User: This site sets a mixed chemical problem. Greasy side chains sit next to acidic ones and stretches of exposed backbone, so a binder has to cover oily surface while also satisfying charge and hydrogen bonds. The target is the single-stranded DNA-binding protein from Mucilaginibacter, or perhaps one domain of it, and the binder is a nanobody. Both chains are numbered sequentially along the sequences shown.
Target: MLNRNTVNKVILMGYISNAPRWHKVESQLFLCFTLVTTERIKTVGEQQVHEEQHKVSVPANLADADVLVKGTTLYLQGRLQTKMVLDENKVRHYRSEIVALGIEPIEIKTPVLAQTAIH
Starting nanobody: QVQLVESGGGLVQAGGSLRLSCAASGSISNINSSGWYRQAPGKQRELVATIYSLGSTYYADSVKGRFTISRDNAKNTVYLQMNSLKPEDTAVYYCRHTALEGDEPEDYWGQGTQVTVSS
What does the starting interface look like?

Expert: Everything here, structures and effects alike, is a plausible but untested prediction from a structural model. In that model, the target offers nonpolar L62, L101 and P105, acidic D64 and E104, and open backbone around N61 and I103. The binder's CDR1 places N32 on L62. In CDR2, Y52 hydrogen-bonds to D64, while L54 and S56 meet E104. In CDR3, R96 forms a salt bridge with D64, and L100 and P105 cover nonpolar surface. This design is the first template.

User: Take a variant with S to D at position 53 and T to S at position 98. What happens?

Expert: S53, in CDR2, only grazes target E104, and T98, in CDR3, lies against target L62. The variant is favored by the calculation and becomes the template. D53 now hydrogen-bonds to E104 through its own backbone, and the S98 side chain hydrogen-bonds to the backbone of N61. The smaller S may fit more easily beside that backbone, but the two edits arrive together, so neither earns the credit alone.

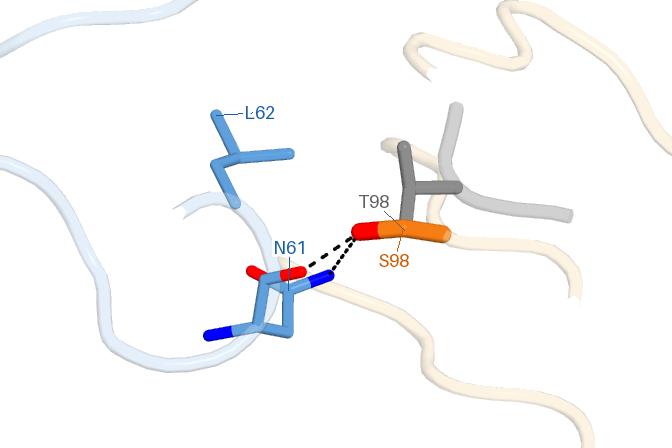
With the old side chain in gray, the new one in orange and the target in blue, this close-up shows T to S at position 98 near target N61 and L62. In every panel, a dashed line is a polar contact in that particular model; the text follows the consensus of the predictions, so the two can differ.

User: Next, G to D at position 55 together with R to Q at position 96?

Expert: G55, in CDR2, has a slight contact with target E104. R96, at the start of CDR3, hydrogen-bonds to the backbone of target N61. The modelled interface deteriorates badly, and the template stays. Neither new residue gets a reliable placement. One likely factor is that Q gives up R's positive charge in a site containing acidic D64, though the share due to D55 can't be separated.

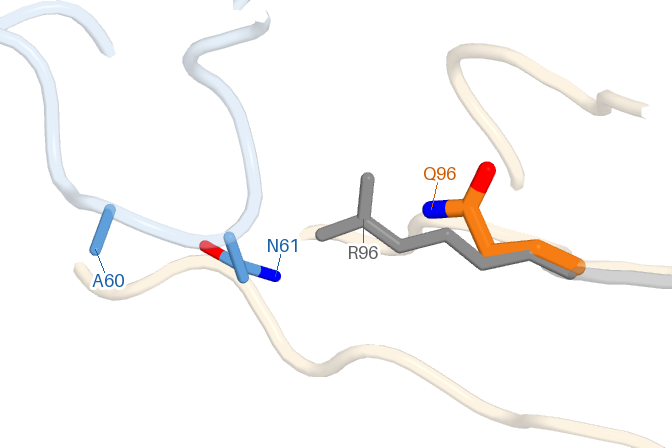
R to Q at position 96, laid onto the earlier design's pose, with target A60 and N61.

User: What about a single edit in CDR1, N to R at position 32?

Expert: N32 rests on target L62, and its side chain hydrogen-bonds to the backbone of I103. With R there, the variant is predicted to bind more tightly, and it becomes the template. R32 still covers L62 but now hydrogen-bonds to the backbone of L101 instead. R is longer, with a nonpolar stem and a polar end, which probably helps it do both jobs.

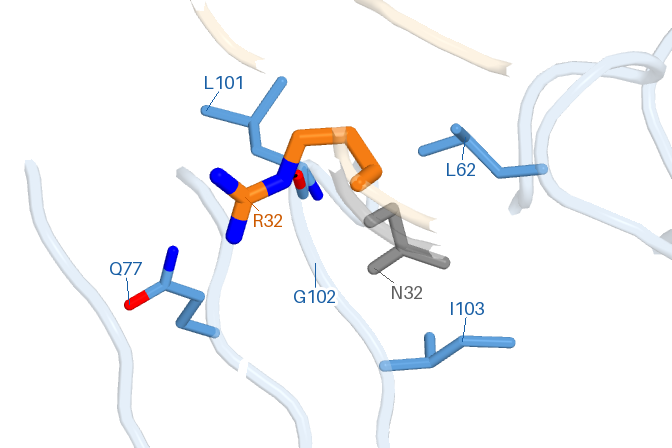
N to R at position 32, with target L62, Q77, L101, G102 and I103.

User: Then R to T at position 96, with E to R at position 106?

Expert: Both are in CDR3 and both meet target N61: R96 lightly, E106 through a hydrogen bond from its own backbone. Predicted affinity falls sharply, so the template is unchanged. The model finds no dependable position for T96 or R106. T is short and uncharged, so it probably can't stand in for R, but the pairing leaves the blame undivided.

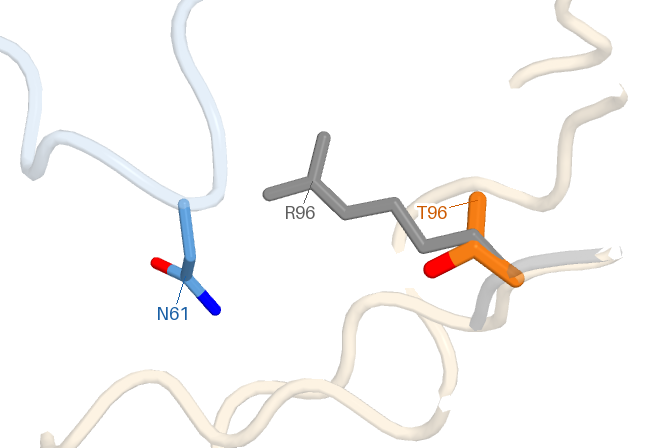
R to T at position 96, laid onto the earlier design's pose, with target N61.

User: And E to V at position 101, on its own?

Expert: E101 is a CDR3 residue with no steady contact to the target. The variant is expected to be a weaker binder, and the template is kept. V101 doesn't touch the target steadily either, so the contacts don't explain the drop.

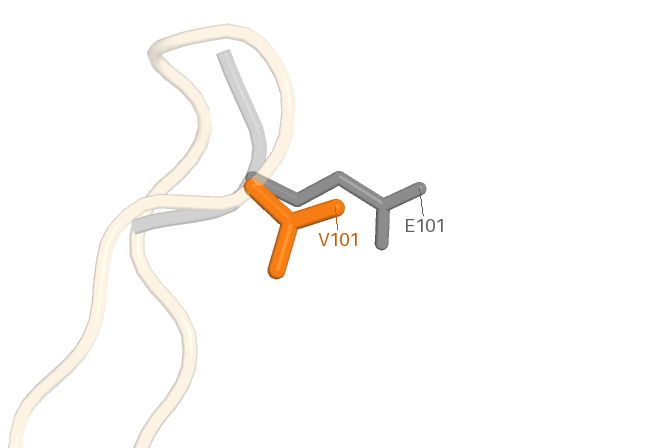
E to V at position 101, where no target residue is close enough to be drawn.

User: Suppose that same E to V at position 101 comes with D to N at position 103 and D to R at position 107?

Expert: In the template, D103 forms a salt bridge with target R79, and D107 leans on target N61. The modelled interface improves, and all three edits carry forward. N103 loses the salt bridge. R107 gains much more: a salt bridge with D64 and side-chain hydrogen bonds to the backbone of N61 and A63. Swapping an acid for a positive charge beside acidic D64 is a likely reason. V101 is unfavorable alone, so the gain presumably depends on its partners, though N103 and R107 aren't separated.

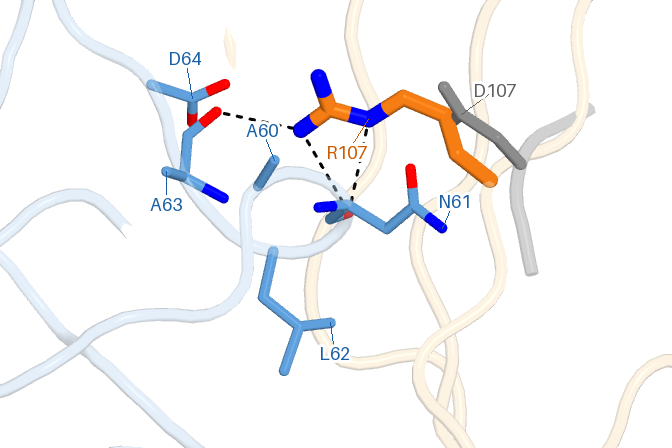
D to R at position 107, with target A60, N61, L62, A63 and D64.

User: Does the new template tolerate going back at three positions: R to N at 32, S to T at 98 and R to D at 107?

Expert: These residues hold L62 and the backbone of L101 (R32), L62 and the backbone of N61 (S98), and N61, A63 and D64 (R107), all on the target. The variant is strongly disfavored by the calculation, and the template stands. N32 returns to the backbone of I103, T98 has only light contacts, and D107 keeps N61 but loses the salt bridge. Y52 also loses its hydrogen bond to D64. Restoring an acid near D64 probably hurts, though three edits are mixed here.

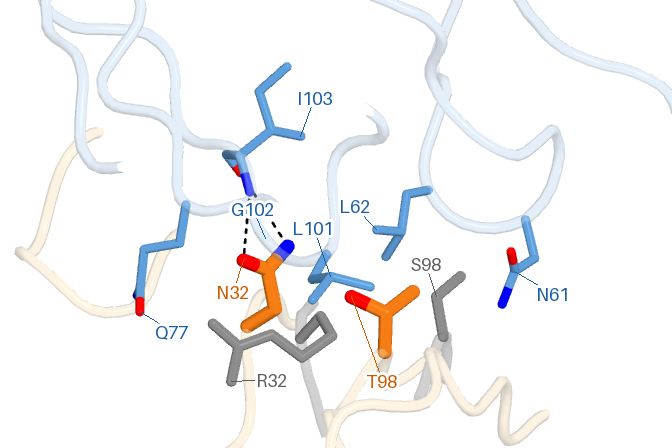
R to N at position 32 and S to T at position 98, with target N61, L62, Q77, L101, G102 and I103.

User: What if R32 becomes aromatic, R to Y at position 32?

Expert: R32 covers target L62 and hydrogen-bonds to the backbone of L101. With Y, predicted affinity falls steeply, so R stays. The model gives Y32 no trustworthy placement. Y offers a bulky ring where R has a flexible, charged chain, and that is probably a poor exchange here.

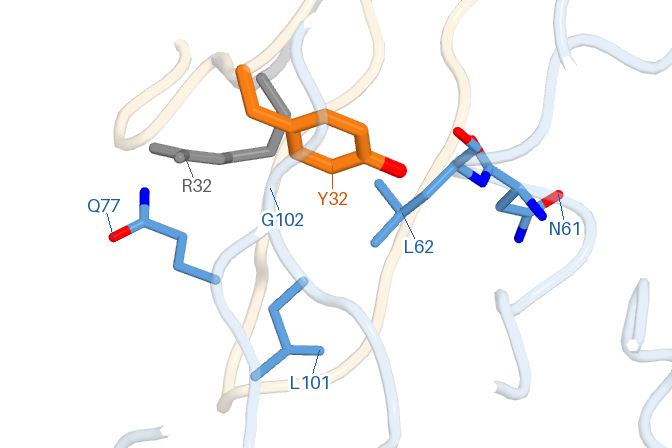
R to Y at position 32, laid onto the earlier design's pose, with target N61, L62, Q77, L101 and G102.

User: Try three at once: Y to T at position 52, Y to K at position 58 and R to A at position 96.

Expert: In CDR2, Y52 hydrogen-bonds to target D64 and touches target P105, while Y58 lies on target V67. R96 forms a salt bridge with D64. The variant is predicted to bind far more weakly, and the template doesn't change. None of the three new residues is placed with confidence. A96 has no charge to pair with D64, a likely part of the loss, but the edits can't be ranked against each other.

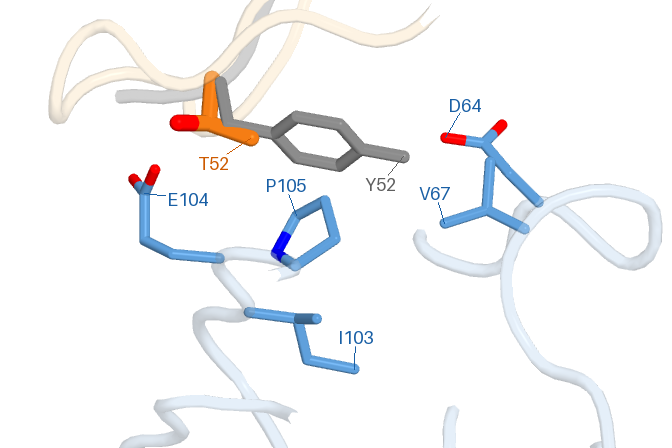
Y to T at position 52, laid onto the earlier design's pose, with target D64, V67, I103, E104 and P105.

User: A gentler set, perhaps: S to L at position 56, and R to K at both 96 and 107?

Expert: S56, in CDR2, hydrogen-bonds to target E104 and to the backbone of target P105. R96 and R107 both pair with D64. The modelled interface deteriorates severely, and the template remains. No new residue has a reliable pose. The K edits keep the positive charge, whereas L56 can't make the polar side-chain contacts of S, so L may contribute much of the harm. This variant can't prove it.

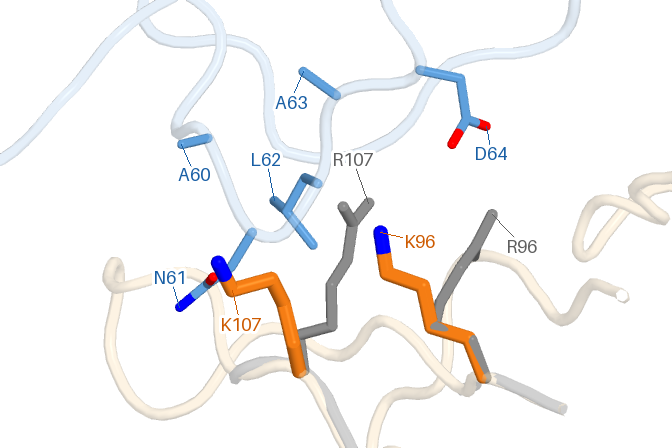
R to K at positions 96 and 107, laid onto the earlier design's pose, with target A60, N61, L62, A63 and D64.

User: Now only two reversals, R to N at position 32 and S to T at position 98, leaving R107 alone?

Expert: R32 and S98 both touch target L62, and their side chains hydrogen-bond to the backbone of L101 and N61 respectively. The pair is disfavored by the calculation, so both stay as they were. N32 switches to the backbone of I103, and T98 keeps L62 but loses its hydrogen bond. That lost bond may matter. The drop is smaller than when D107 is added to the same pair, which supports R at 107.

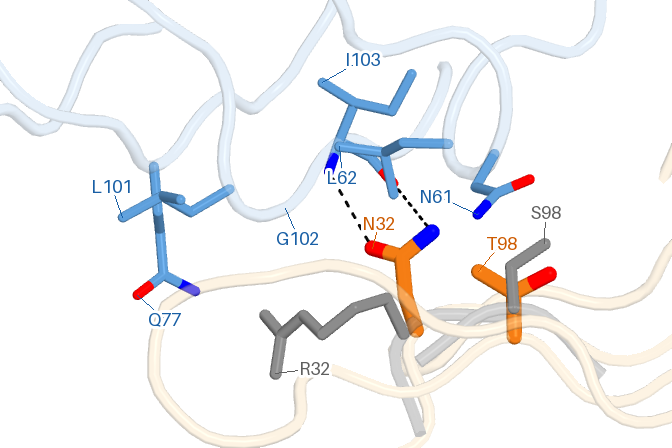
R to N at position 32 and S to T at position 98, with target N61, L62, Q77, L101, G102 and I103.

User: How much rests on one hydroxyl? Y to F at position 52.

Expert: Y52 hydrogen-bonds to target D64 and lies against target P105. The variant is expected to be a much weaker binder, and Y52 is retained. F52 has no dependable pose. F keeps the ring but lacks the hydroxyl, so losing the hydrogen bond to D64 is the likely cause.

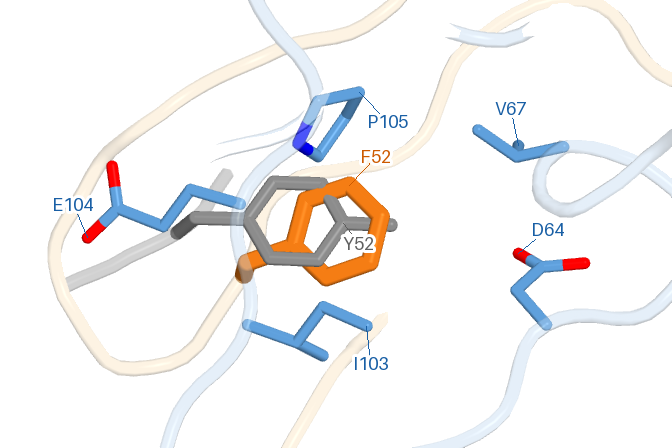
Y to F at position 52, with target D64, V67, I103, E104 and P105.

User: And that edit again, Y to F at position 52, joined by R to S at position 32?

Expert: The old residues are Y52, on target D64 and P105, and R32, on L62 and the backbone of L101. Predicted affinity again falls by a wide margin, and the template holds. Neither F52 nor S32 is placed reliably. F52 alone already accounts for a large loss, so the effect of the shorter, neutral S32 can't be read from this.

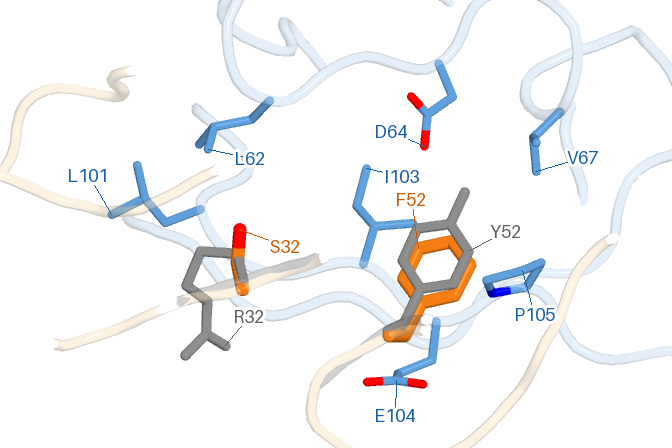
Y to F at position 52 and R to S at position 32, laid onto the earlier design's pose, with target L62, D64, V67, L101, I103, E104 and P105.

User: Position 53 sits by an acid, so what about D to R there, with E to D at position 106?

Expert: D53 hydrogen-bonds to target E104 through its backbone, and E106 just brushes target N61. The variant is predicted to bind more weakly and isn't adopted. R53 makes the same backbone bond, and D106 still brushes N61. Only S56 loses some of its contact with E104. Attraction between R and E104 might be expected to help, so these contacts don't really explain the result.

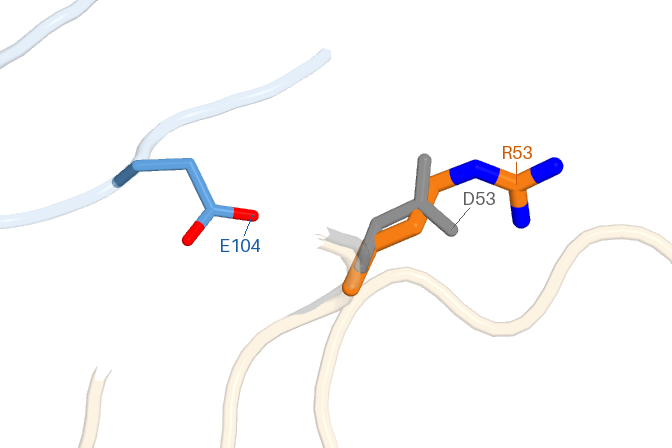
D to R at position 53, with target E104.

User: Would more aromatic surface help? Y to W at position 58, A to Y at position 99 and L to Y at position 100.

Expert: Y58 lies on target V67, A99 lightly meets L62, and L100 covers L101. The modelled interface deteriorates, so the template is kept. W58 adds contact with D66 and Y100 adds L62, yet Y99 finds no steady partner and S98 loses its contact with L62. Extra aromatic bulk isn't a benefit in this combination, but the contacts give no clear reason.

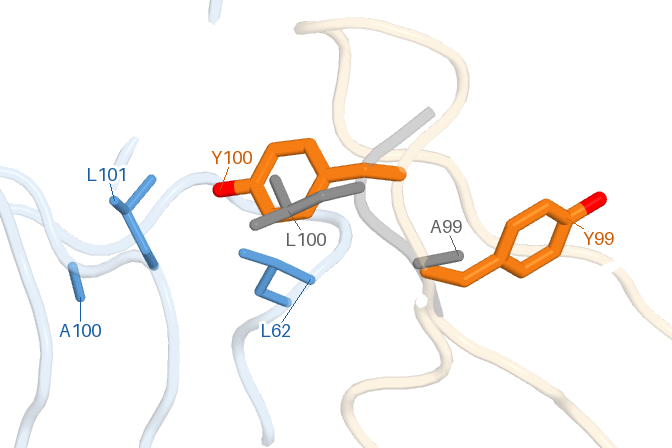
A to Y at position 99 and L to Y at position 100, with target L62, A100 and L101.

User: Next, P to R at position 105 of the binder?

Expert: Binder P105, in CDR3, covers target P59 and L62 and hydrogen-bonds to N61 through its backbone. The variant is strongly disfavored by the calculation, and P stays. R105 has no trustworthy pose. Replacing a compact nonpolar residue with a long charged one is probably a poor match for P59 and L62.

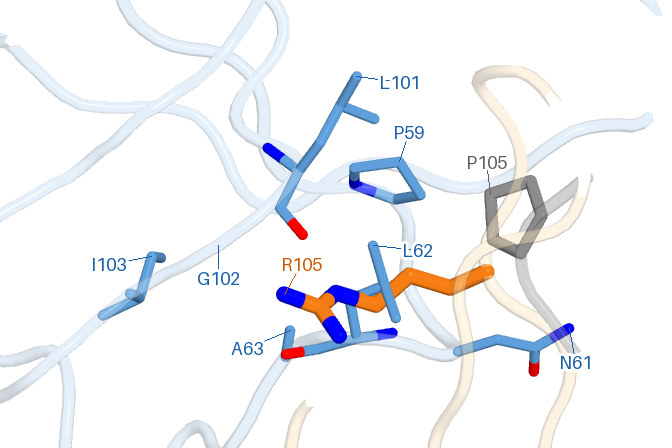
P to R at position 105, laid onto the earlier design's pose, with target P59, N61, L62, A63, L101, G102 and I103.

User: And E to Q at position 106?

Expert: E106 makes only a slight contact with target N61. Predicted affinity is essentially unchanged, so the template isn't replaced. Q106 makes the same slight contact. Q is close to E in size but neutral, which suggests the charge matters little here.

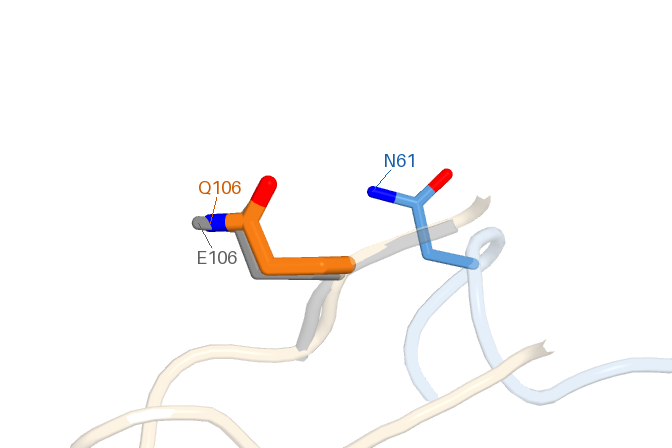
E to Q at position 106, with target N61.

User: What of S to T at position 34, S to T at position 98 and R to D at position 107?

Expert: S34, in CDR1, has no steady target contact. S98 holds L62 and the backbone of N61, and R107 holds N61, A63 and D64. The variant is expected to be a far weaker binder, and the template stands. T34 still touches nothing steadily, T98 makes only light contacts, and D107 reaches N61 but not D64. R96 also loses its salt bridge with D64. An acid at 107 again looks unsuited to this corner, though it isn't tested alone.

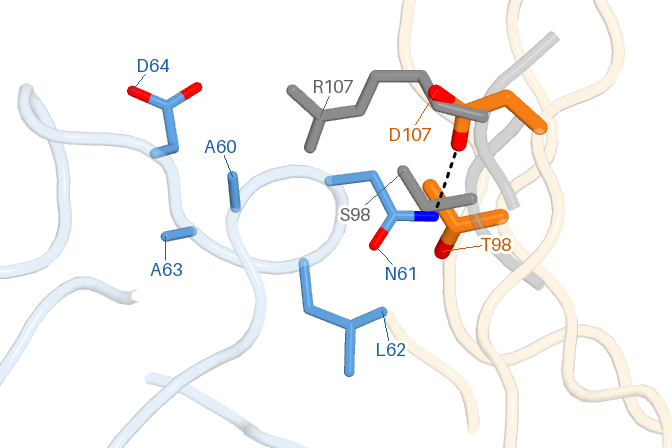
S to T at position 98 and R to D at position 107, with target A60, N61, L62, A63 and D64.

User: And two conservative edits, L to I at position 54 and A to V at position 99?

Expert: L54, in CDR2, covers target Y75 and E104 and hydrogen-bonds to E104 through its backbone. A99 only skims L62. The variant is predicted to bind much more weakly and isn't taken up. Neither I54 nor V99 is placed reliably. All four residues are nonpolar, so polarity can't explain the loss. Side-chain shape might, but the contacts don't settle it.

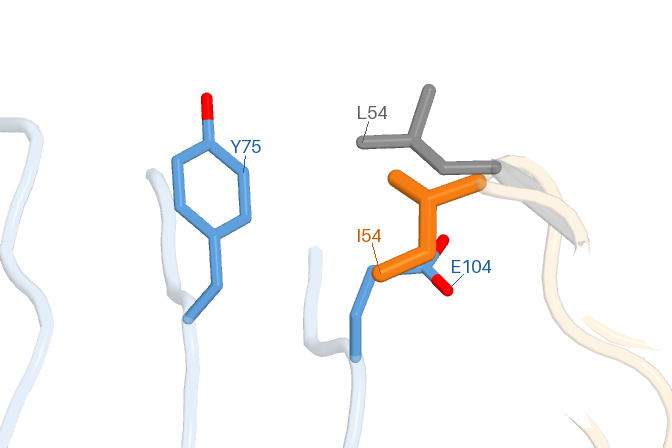
L to I at position 54, laid onto the earlier design's pose, with target Y75 and E104.

User: So which design stands as the overall best?

Expert: It is the template formed when V101, N103 and R107 join D53, S98 and R32. It is predicted to bind far more tightly than the starting nanobody, though confidence in its modelled interface is only moderate.
Best design: QVQLVESGGGLVQAGGSLRLSCAASGSISNIRSSGWYRQAPGKQRELVATIYDLGSTYYADSVKGRFTISRDNAKNTVYLQMNSLKPEDTAVYYCRHSALVGNEPERYWGQGTQVTVSS

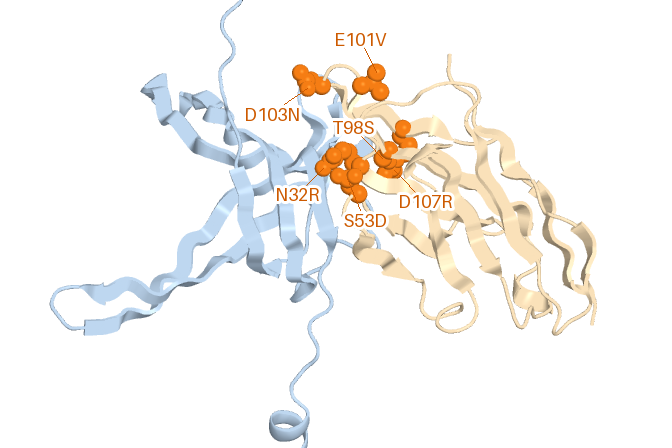
The whole final complex, with the target in pale blue, the binder in pale orange and the side chains that differ from the start as orange spheres.

User: What, then, does this target want from a binder?

Expert: The predictions favor positive charge facing target D64. R107 supplies it while also holding the backbone of N61 and A63, and D at 107 is best avoided. R96 looks equally worth keeping: every variant that replaces it does far worse, although always with other edits alongside. Y52 needs its hydroxyl for D64, since F alone is costly.

Around L62, the predictions favor a long, flexible R at binder position 32, where Y alone is strongly unfavorable. They also favor a compact nonpolar P at binder position 105, not a charged R. A small polar S at 98 suits the backbone of N61, but T is only ever tested with other edits.

Along target E104, L54 and S56 are sensible to keep, again without isolated proof. D53 is less certain: it arrives with S98, and its contact comes from its backbone. L100 and Y58 cover nonpolar surface, and larger aromatics there show no benefit in the one combination tried.

Position 106 accepts E or Q equally well. Position 101 is a caution: V is unfavorable alone yet part of a favorable trio, so an edit's predicted value can depend on its neighbors.